# A nanobody against a phage ABA sandwich domain protein

The target is a phage ABA sandwich domain-containing protein from an Oligoflexia bacterium.

Target sequence: MPTLWQKNGNESPRKDSHIMDAGRKLDSLIAQHVFPELFEGIDIPQFSTDLNVAWKVVEEICGRTIQLQLSGNRIWRARFHISEAHTLETRDHAGLGSTPAQAICLAALAVKGVKP

Starting nanobody, numbered sequentially along the chain: QVQLVESGGGLVQAGDSLRVSCAGSGFTFSHFNMGWFRQAPGKEREFVASITRNGIINYADSVRGRFTISRDNAESMMYLQMNSLKPEDTAVYYCAAAFGSGRDLRSRSDYYYWGQGTQVTVSS

Predicted starting complex, target first:
């Protein structure tokens, strides 16, 4: 599978870097940082491998007004547009994945300041 | 592990009342939105009622005024009081739990955790 950097050709020089795979580790980070304390001691939902479950992440990040751009075919980009509390700034947070669910989860971690 | 266990189903006659209950365990009950769904033979599972963690309640039009949803967070219980029962209320009733915020909670896809169901049969 090509690295996510190859889809965005105007970024830093390409590296053979590991992007966090969809699966239990990514799901655990989502549970910890997007839904803190909810899933302690219970089965964690499949956020990164089921788009319907990933949509719950979108709803939690965005609230009532969804501000997400999602595009791709073989490589997917998810970008959240987040207004910062206590400032007038709006910030974009993006993630790249091989599926929409993975991309959404990686973008959500970026919103939370988590580097997988 | 999350468990949702329904009870209180049974056979009743039209016009009767029945109360079904849902016991939650393995999670912090008060942090979750809760709902009741039902499924008649050969039909899709359909929304009946929901109650958010903040106490906001919604009903399907077919049951409003006859059914009352409630929750007891201290006992980790949710209830559905069903009055003026009709034969068309015959179904398996399912308890469900949803995480997150900001949703109307009327769709099956809003809920991640499900019970096994309790049968309610209303005879003519």
């Amino acid at each position: 599978m090509p690295t996510l950097w190859q889809k965005n050709g105007n970024e830093s020089p390409r590296k053979d870097s590991h992007i966090m795979d969809a699966g239990r580790k990514l799901d655990s980070l989502i549970a910890q940082h997007v839904f803190p304390e909810l899933f302690e001691g219970i089965d964690i939902p499949q956020f990164s491998t089921d788009l319907n479950v990933a949509w719950k992440v979108v709803e939690e990040i965005c609230g009532r007004t969804i501000q997400l751009q999602l595009s791709g075919n073989r490589i997917w980009r998810a970008r959240f547009h987040i207004s910062e509390a206590h400032t007038l700034e709006t910030r974009d947070h993006a993630g790249l994945g091989s599926t929409p669910a993975q991309a959404i989860c990686l973008a959500a971690l970026a919103v939370k300041g988590v580097k997988p | 592990q999350v468990q949702l266990v329904e009870s209180g189903g049974g056979l009743v006659q039209a016009g009767d009342s029945l109360r079904v209950s849902c016991a939650g365990s393995g999670f912090t009950f008060s942090h979750f939105n809760m709902g009741w769904f039902r499924q008649a033979p050969g039909k899709e599972r359909e929304f009946v009622a929901s109650i958010t963690r903040n106490g906001i309640i919604n009903y399907a039009d077919s049951v409003r005024g006859r059914f009352t949803i409630s929750r007891d967070n201290a006992e980790s219980m949710m209830y559905l009081q069903m009055n003026s029962l009709k034969p068309e209320d015959t179904a398996v009733y399912y308890c469900a739990a949803a995480f997150g915020s900001g949703r109307d909670l009327r769709s099956r896809s809003d809920y991640y955790y499900w019970g096994q169901g309790t049968q309610v049969t209303v005879s003519s």

All structures and binding outcomes here are computer predictions, not measurements.

## CDR3 and the target's helical face

The first candidate swapped S to H at position 101, R to K at 103, D to W at 110 and Y to L at 112. These CDR3 residues had touched target E60, E59, K56 and P45, respectively. The modelled interface deteriorated, so the starting design remained the template, the best design so far. No reliable binding mode emerged to reveal the cause.

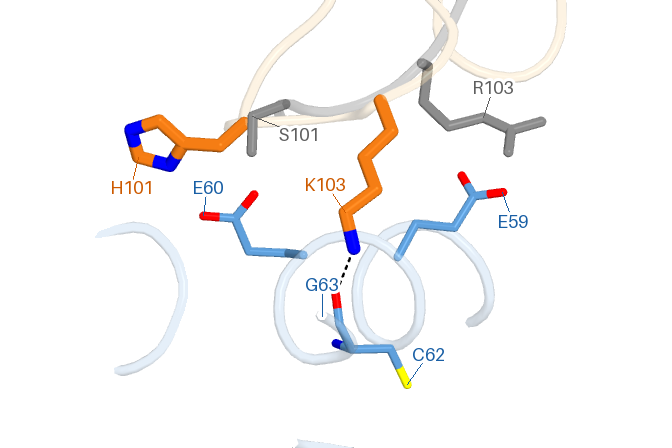
S to H at 101 and R to K at 103 near target E59 and E60, with old side chains gray, new ones orange and target residues blue. Each close-up shows one of several predicted models, with close polar atoms joined by dashes; only those that persist from model to model count as bonds in the text.

Another candidate combined S to K at position 101, R to K at 103, Y to F at 112 and Y to R at 113. S101 had hydrogen-bonded to target E60, R103 and Y112 had met target E59 and P45, and Y113 had grazed the target loop around D43. Predicted binding was essentially unchanged, and the template stayed. K101 still bonded to target E60, F112 met target F39 and R113 formed a salt bridge with target D43. Losing the contacts at 103 and 109 may have offset any gain.

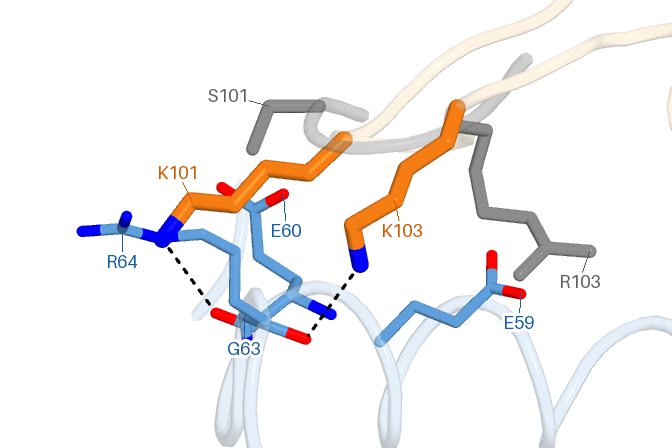
S to K at 101 and R to K at 103 beside target E59, E60 and R64.

Next came F to V at position 99, with R to K at 103. R103 had rested against target E59, while F99 had nestled among target F35, L38, F39, P45, F47 and K56. The pair was predicted to weaken binding greatly and yielded no trustworthy structure. Since K103 had been tolerated in the previous combination, suspicion fell on valine, probably too small to fill this aromatic pocket.

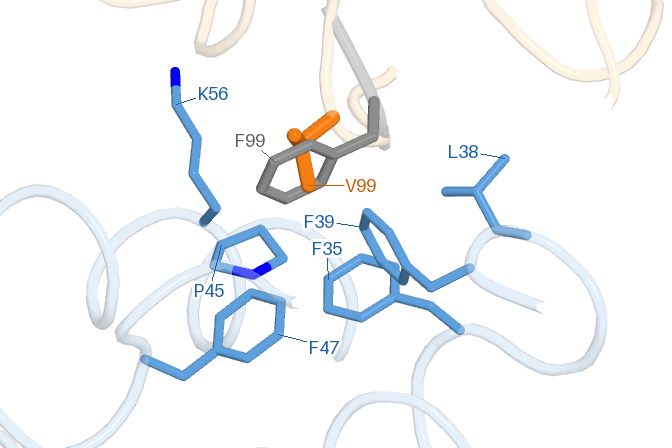
F to V at 99 among target F35, L38, F39, P45, F47 and K56.

## CDR1 and the neighboring CDR3 residues

G to M at position 26 was paired with G to W at 100. The glycines had only brushed the target, G26 at I42 and G100 at F35, L38 and E60. The modelled interface deteriorated, and the binder's placement became uncertain. Glycine fits tight spaces and unusual backbone bends, so either swap could have strained its loop.

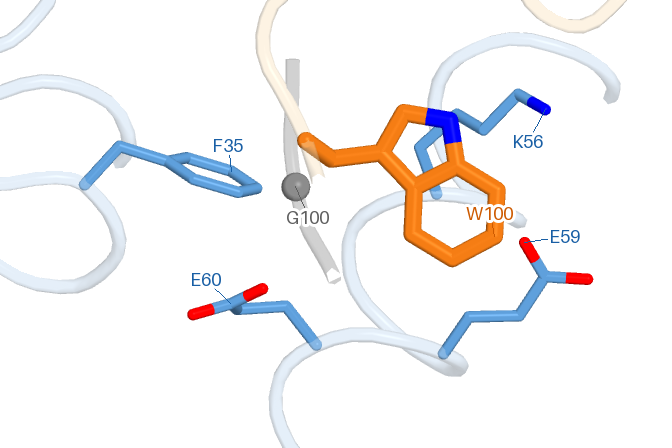
G to W at 100 near target F35, K56, E59 and E60.

The following candidate carried H to R at position 31, D to N at 110, Y to Q at 112 and Y to R at 113. In order, the old residues had touched target L38, K56, P45 and, faintly, the loop around D43. Predicted binding weakened sharply. Removing both tyrosine rings may have cost nonpolar contact, but no dependable structure was available to check.

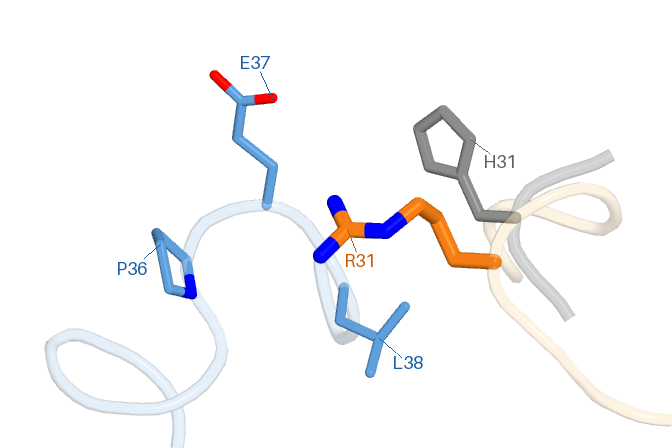
H to R at 31 beside target P36, E37 and L38.

F to K at position 27 and G to K at 100 replaced a ring lying against target I42 and a glycine skimming target F35, L38 and E60. A large deterioration of the modelled interface followed, with no settled binding mode. Charged side chains probably suited these partly greasy surroundings poorly.

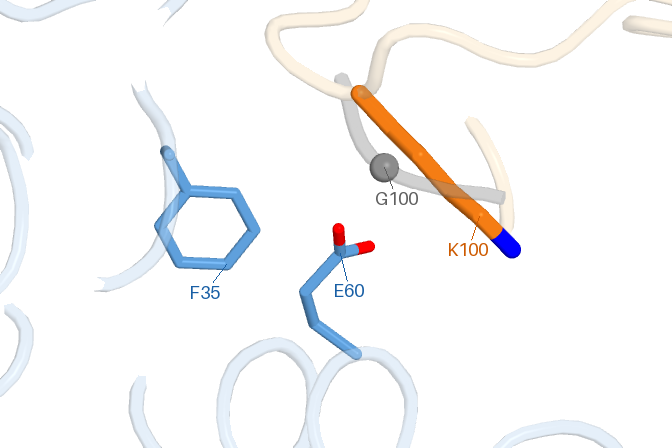
G to K at 100 near target F35 and E60.

H to K at position 31 came with S to G at 109. H31 had leaned on target L38, and the backbone of S109 had hydrogen-bonded to target K56. The swaps were predicted to strengthen binding, and this candidate became the template. K31 kept the contact and added a salt bridge to target E37, while G109 preserved the backbone bond. The new charge pair was the likelier cause, although neither swap was tested alone.

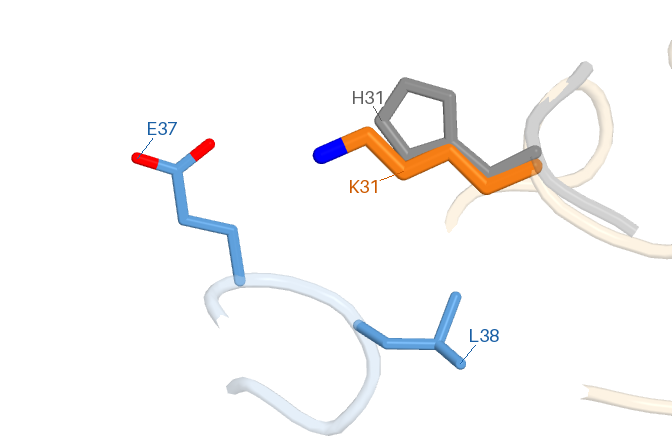
H to K at 31 beside target E37 and L38.

## Around target E59, E60 and K56

S to P at position 101 and D to S at 110 were tried together. S101 had bonded to target E60 through both backbone and side chain, whereas D110 now only grazed target K56. The modelled interface deteriorated severely, leaving no credible placement. Proline cannot donate either kind of hydrogen bond, and this candidate may have offered nothing in exchange.

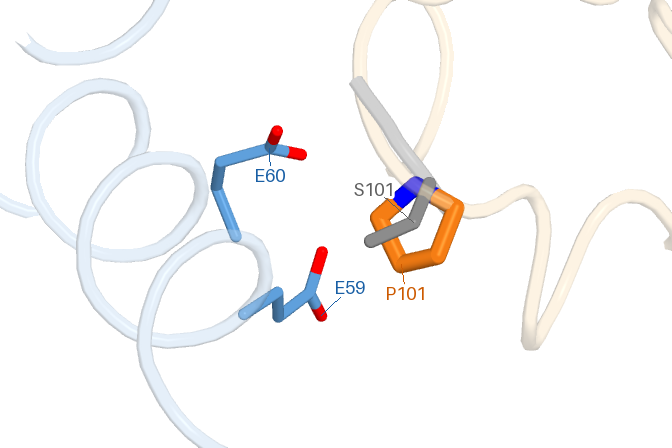
S to P at 101 beside target E59 and E60.

S to P at position 101 appeared again, with N to D at 58, R to I at 103 and S to L at 107. N58 and S107 had made no lasting target contact. S101 had bonded to target E60, and R103 had stretched along target E59, R64 and I66, bonding to the backbone of target G63 and R64. Predicted binding weakened. P101 and I103 touched only target E59, and the other new residues touched nothing steadily. New bonds from V2 and T28 apparently did not repay the lost ones or the lost contacts with target I42.

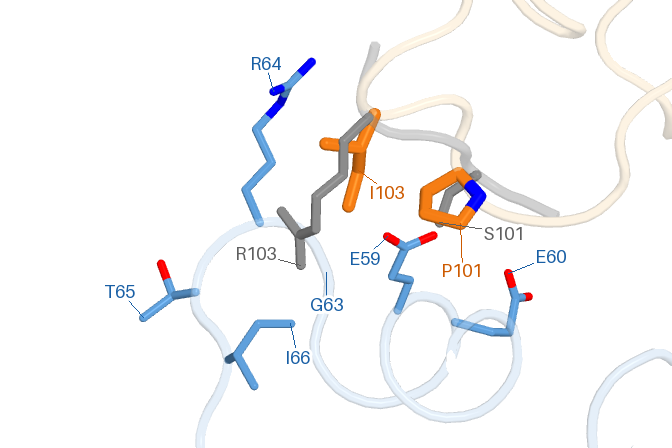
R to I at 103 and S to P at 101 near target E59, E60, G63 and R64.

The next swaps were F to V at position 27, F to W at 32, R to V at 103 and Y to E at 113. The phenylalanines had touched target I42 and L38, R103 had reached around target R64, and Y113 had skirted target D43. The modelled interface deteriorated greatly, and the binder shifted. W32 touched target L38 and F39, but V27 only grazed target E40, while V103 and E113 held no steady contact. Shorter side chains probably cost reach, and an added acid may have been unwelcome near this acidic loop.

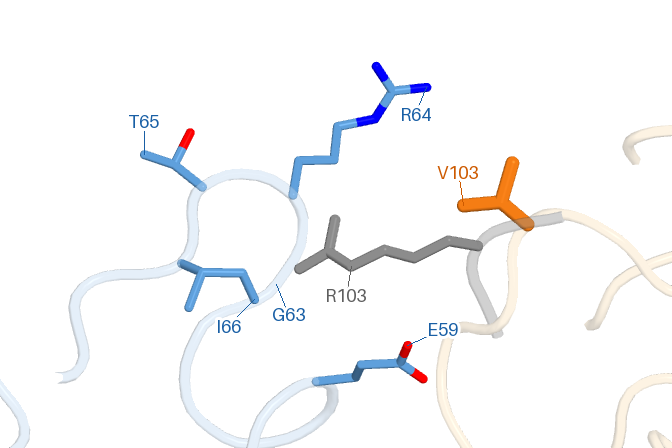
R to V at 103 near target E59, G63, R64 and I66.

F to R at position 99 accompanied D to E at 110. F99 had filled the target's aromatic pocket, and D110 had brushed target K56. This candidate was predicted to weaken binding drastically and could not be placed reliably. Burying a positive charge among nonpolar residues, next to target K56, was the probable problem.

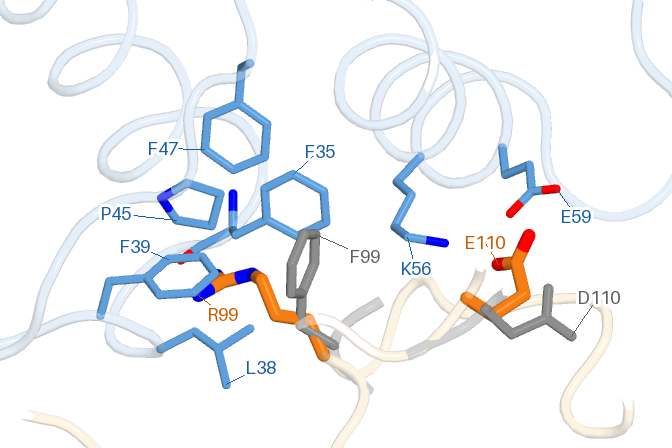
F to R at 99 and D to E at 110, laid onto the template's pose, near target F35, F39, F47 and K56.

## The target loop at E37 and L38, and the helix beside it

A single swap, F to Y at position 32, added a hydroxyl to a ring resting on target L38. The modelled interface improved, and Y32 was carried into the template. The ring still met target L38 and now hydrogen-bonded to its backbone. That bond likely explained the gain, which came even though F99 lost its contact with target L38.

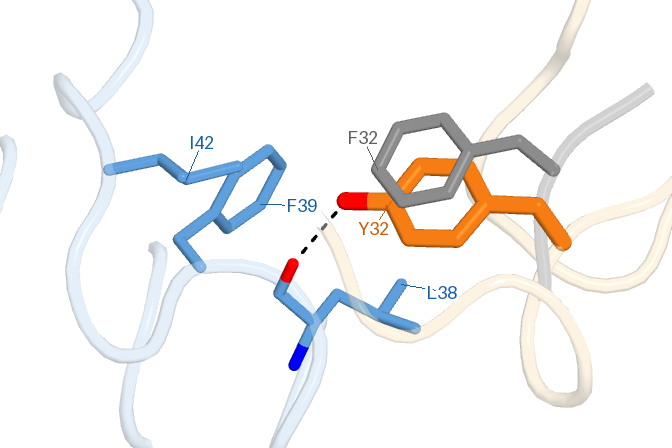
F to Y at 32 beside target L38, F39 and I42.

T to R at position 28, A to D at 98, S to P at 101 and R to L at 103 formed the next candidate. T28 and A98 had lacked steady partners, S101 had bonded to target E60, and R103 by now touched only target R64. Predicted binding strengthened, and all four swaps entered the template.

R28 formed a salt bridge with target E37, and D98 formed one with target K56. P101 lay against target E59 and E60, while L103 spanned target E59, G63 and R64 and bonded to R64 through its backbone. The backbone bond to target K56 passed from G109 to D110. Since P101 had also appeared in poorer candidates, the salt bridges or the leucine may have made it affordable, but no swap could be credited alone.

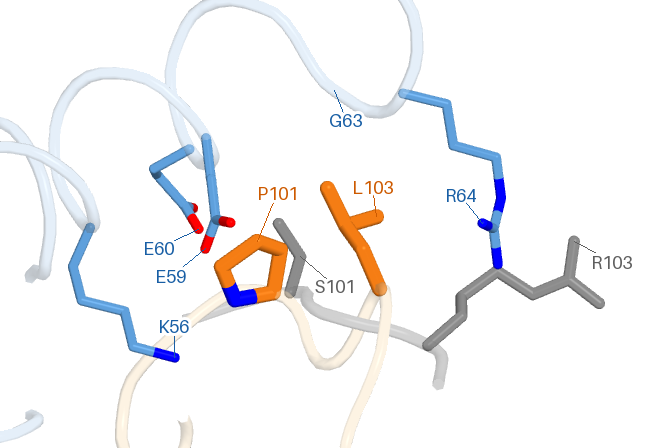
R to L at 103 and S to P at 101, with the old binder laid onto the new pose, near target E59, E60, G63 and R64.

G to W at position 26, F to M at 27 and K to Y at 31 were joined by D to W at 110. G26 and F27 had brushed target I42, K31 had touched target L38, and the D110 backbone had bonded to target K56. The modelled interface deteriorated markedly. W26 reached target I42, M27 grazed target E40, and Y31 and W110 kept their predecessors' partners. However, V2, P101 and L103 each lost contact area, suggesting that the added bulk disturbed the fit.

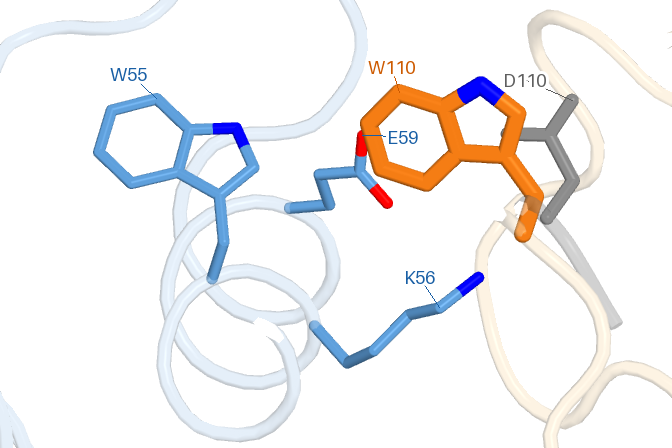
D to W at 110 near target W55, K56 and E59.

## The flanks of CDR1 and CDR3

D to E at position 110, on its own, lengthened an acid whose backbone had bonded to target K56. Predicted binding held level, and the template kept D110. E110 retained the bond and added a salt bridge to target K56, but it also approached target E59. Attraction and repulsion plausibly cancelled.

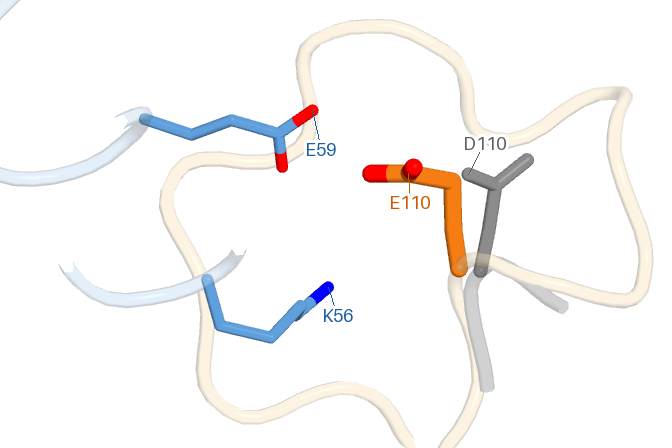
D to E at 110 beside target K56 and E59.

Another candidate swapped G to I at position 26, R to M at 28, G to Y at 100 and P to K at 101. G26 had skimmed target I42, and G100 target F35, K56 and E60. R28 had paired with target E37, and P101 had covered target E59 and E60. The set was predicted to weaken binding greatly, with no clear binding mode. Losing the salt bridge and crowding the glycine sites were both possible causes.

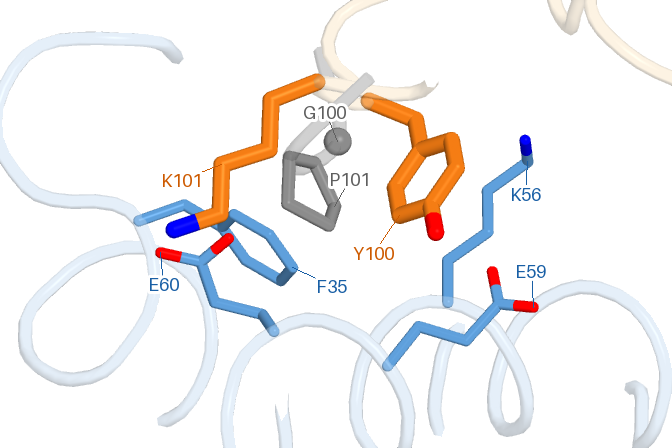
G to Y at 100 and P to K at 101 near target F35, K56, E59 and E60.

Y to L at position 113 altered a residue that had only lightly touched target F39, I42, D43 and P45. The modelled interface deteriorated steeply. L113 found no steady partner, and the effects spread: V2 left target I42, R28 traded its salt bridge for other contacts, and Y32 lost its hydrogen bond. The tyrosine may therefore have helped position its neighbors.

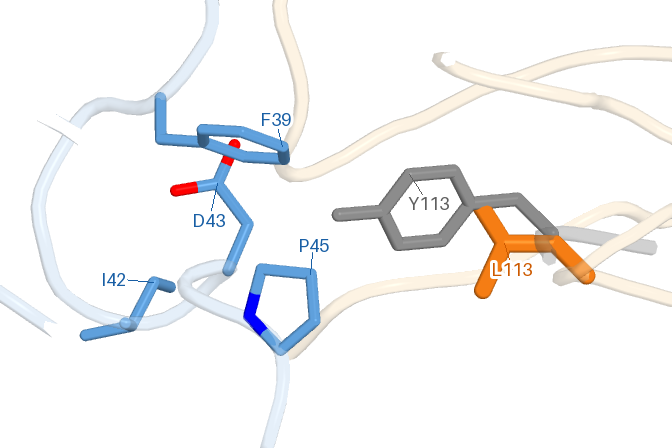
Y to L at 113 near target F39, I42, D43 and P45.

Y to E at position 32 was combined with G to A at 100. Y32 had touched and bonded to target L38, and G100 had grazed target F35, K56 and E60. Predicted binding fell far below the template's, and no reliable structure resulted. Glutamate probably could neither cover the leucine nor donate a bond to its backbone, and even alanine may have crowded position 100.

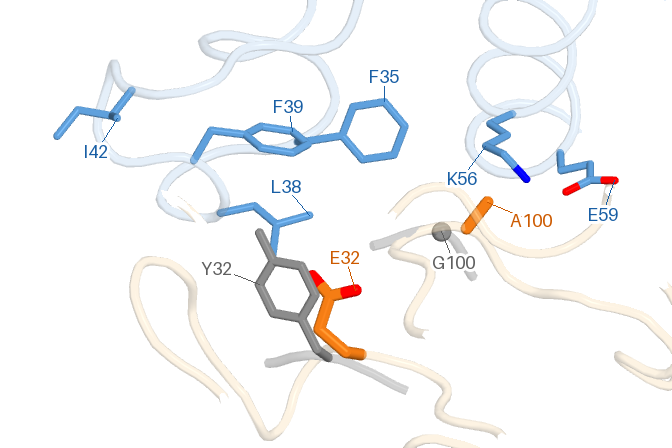
Y to E at 32 and G to A at 100 near target F35, L38, F39 and K56.

## What this target wants

The best design carried R28, K31, Y32, D98, P101, L103 and G109. Its modelled interface was confidently placed and far better than the starting one.

Final sequence: QVQLVESGGGLVQAGDSLRVSCAGSGFRFSKYNMGWFRQAPGKEREFVASITRNGIINYADSVRGRFTISRDNAESMMYLQMNSLKPEDTAVYYCAADFGPGLDLRSRGDYYYWGQGTQVTVSS

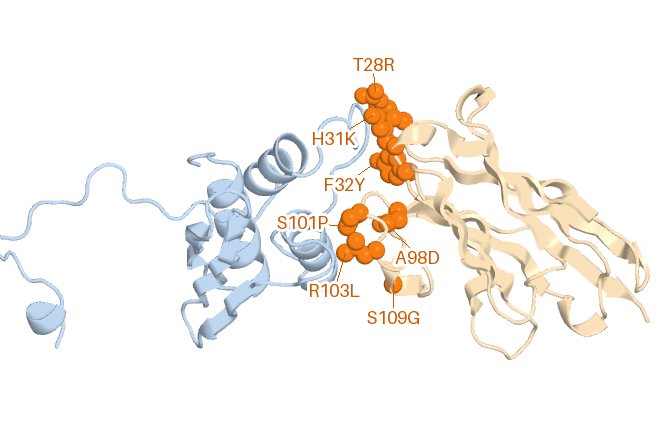
The final complex, with the target pale blue, the binder pale orange and side chains that differ from the start as orange spheres.

The predictions favored a nonpolar center flanked by matched charges. Binder F99 filled the pocket of target F35, F39, P45 and F47, with binder Y112 and V2 covering target P45 and I42. The clearest single gain was tyrosine at 32, whose ring and hydroxyl both engaged target L38. Around this center, the favored designs offered positive side chains at 28 and 31 near target E37, and an acid at 98 for target K56. Proline at 101 and leucine at 103 suited the surface from target E59 to R64, though they were favored only alongside those charges. Position 110 accepted either acid.

The predictions argued against a small or charged residue at 99 and against leucine at 113. Every candidate that replaced binder G26, F27 or G100 also fared worse, although always with other swaps present, so those residues appeared safest left alone.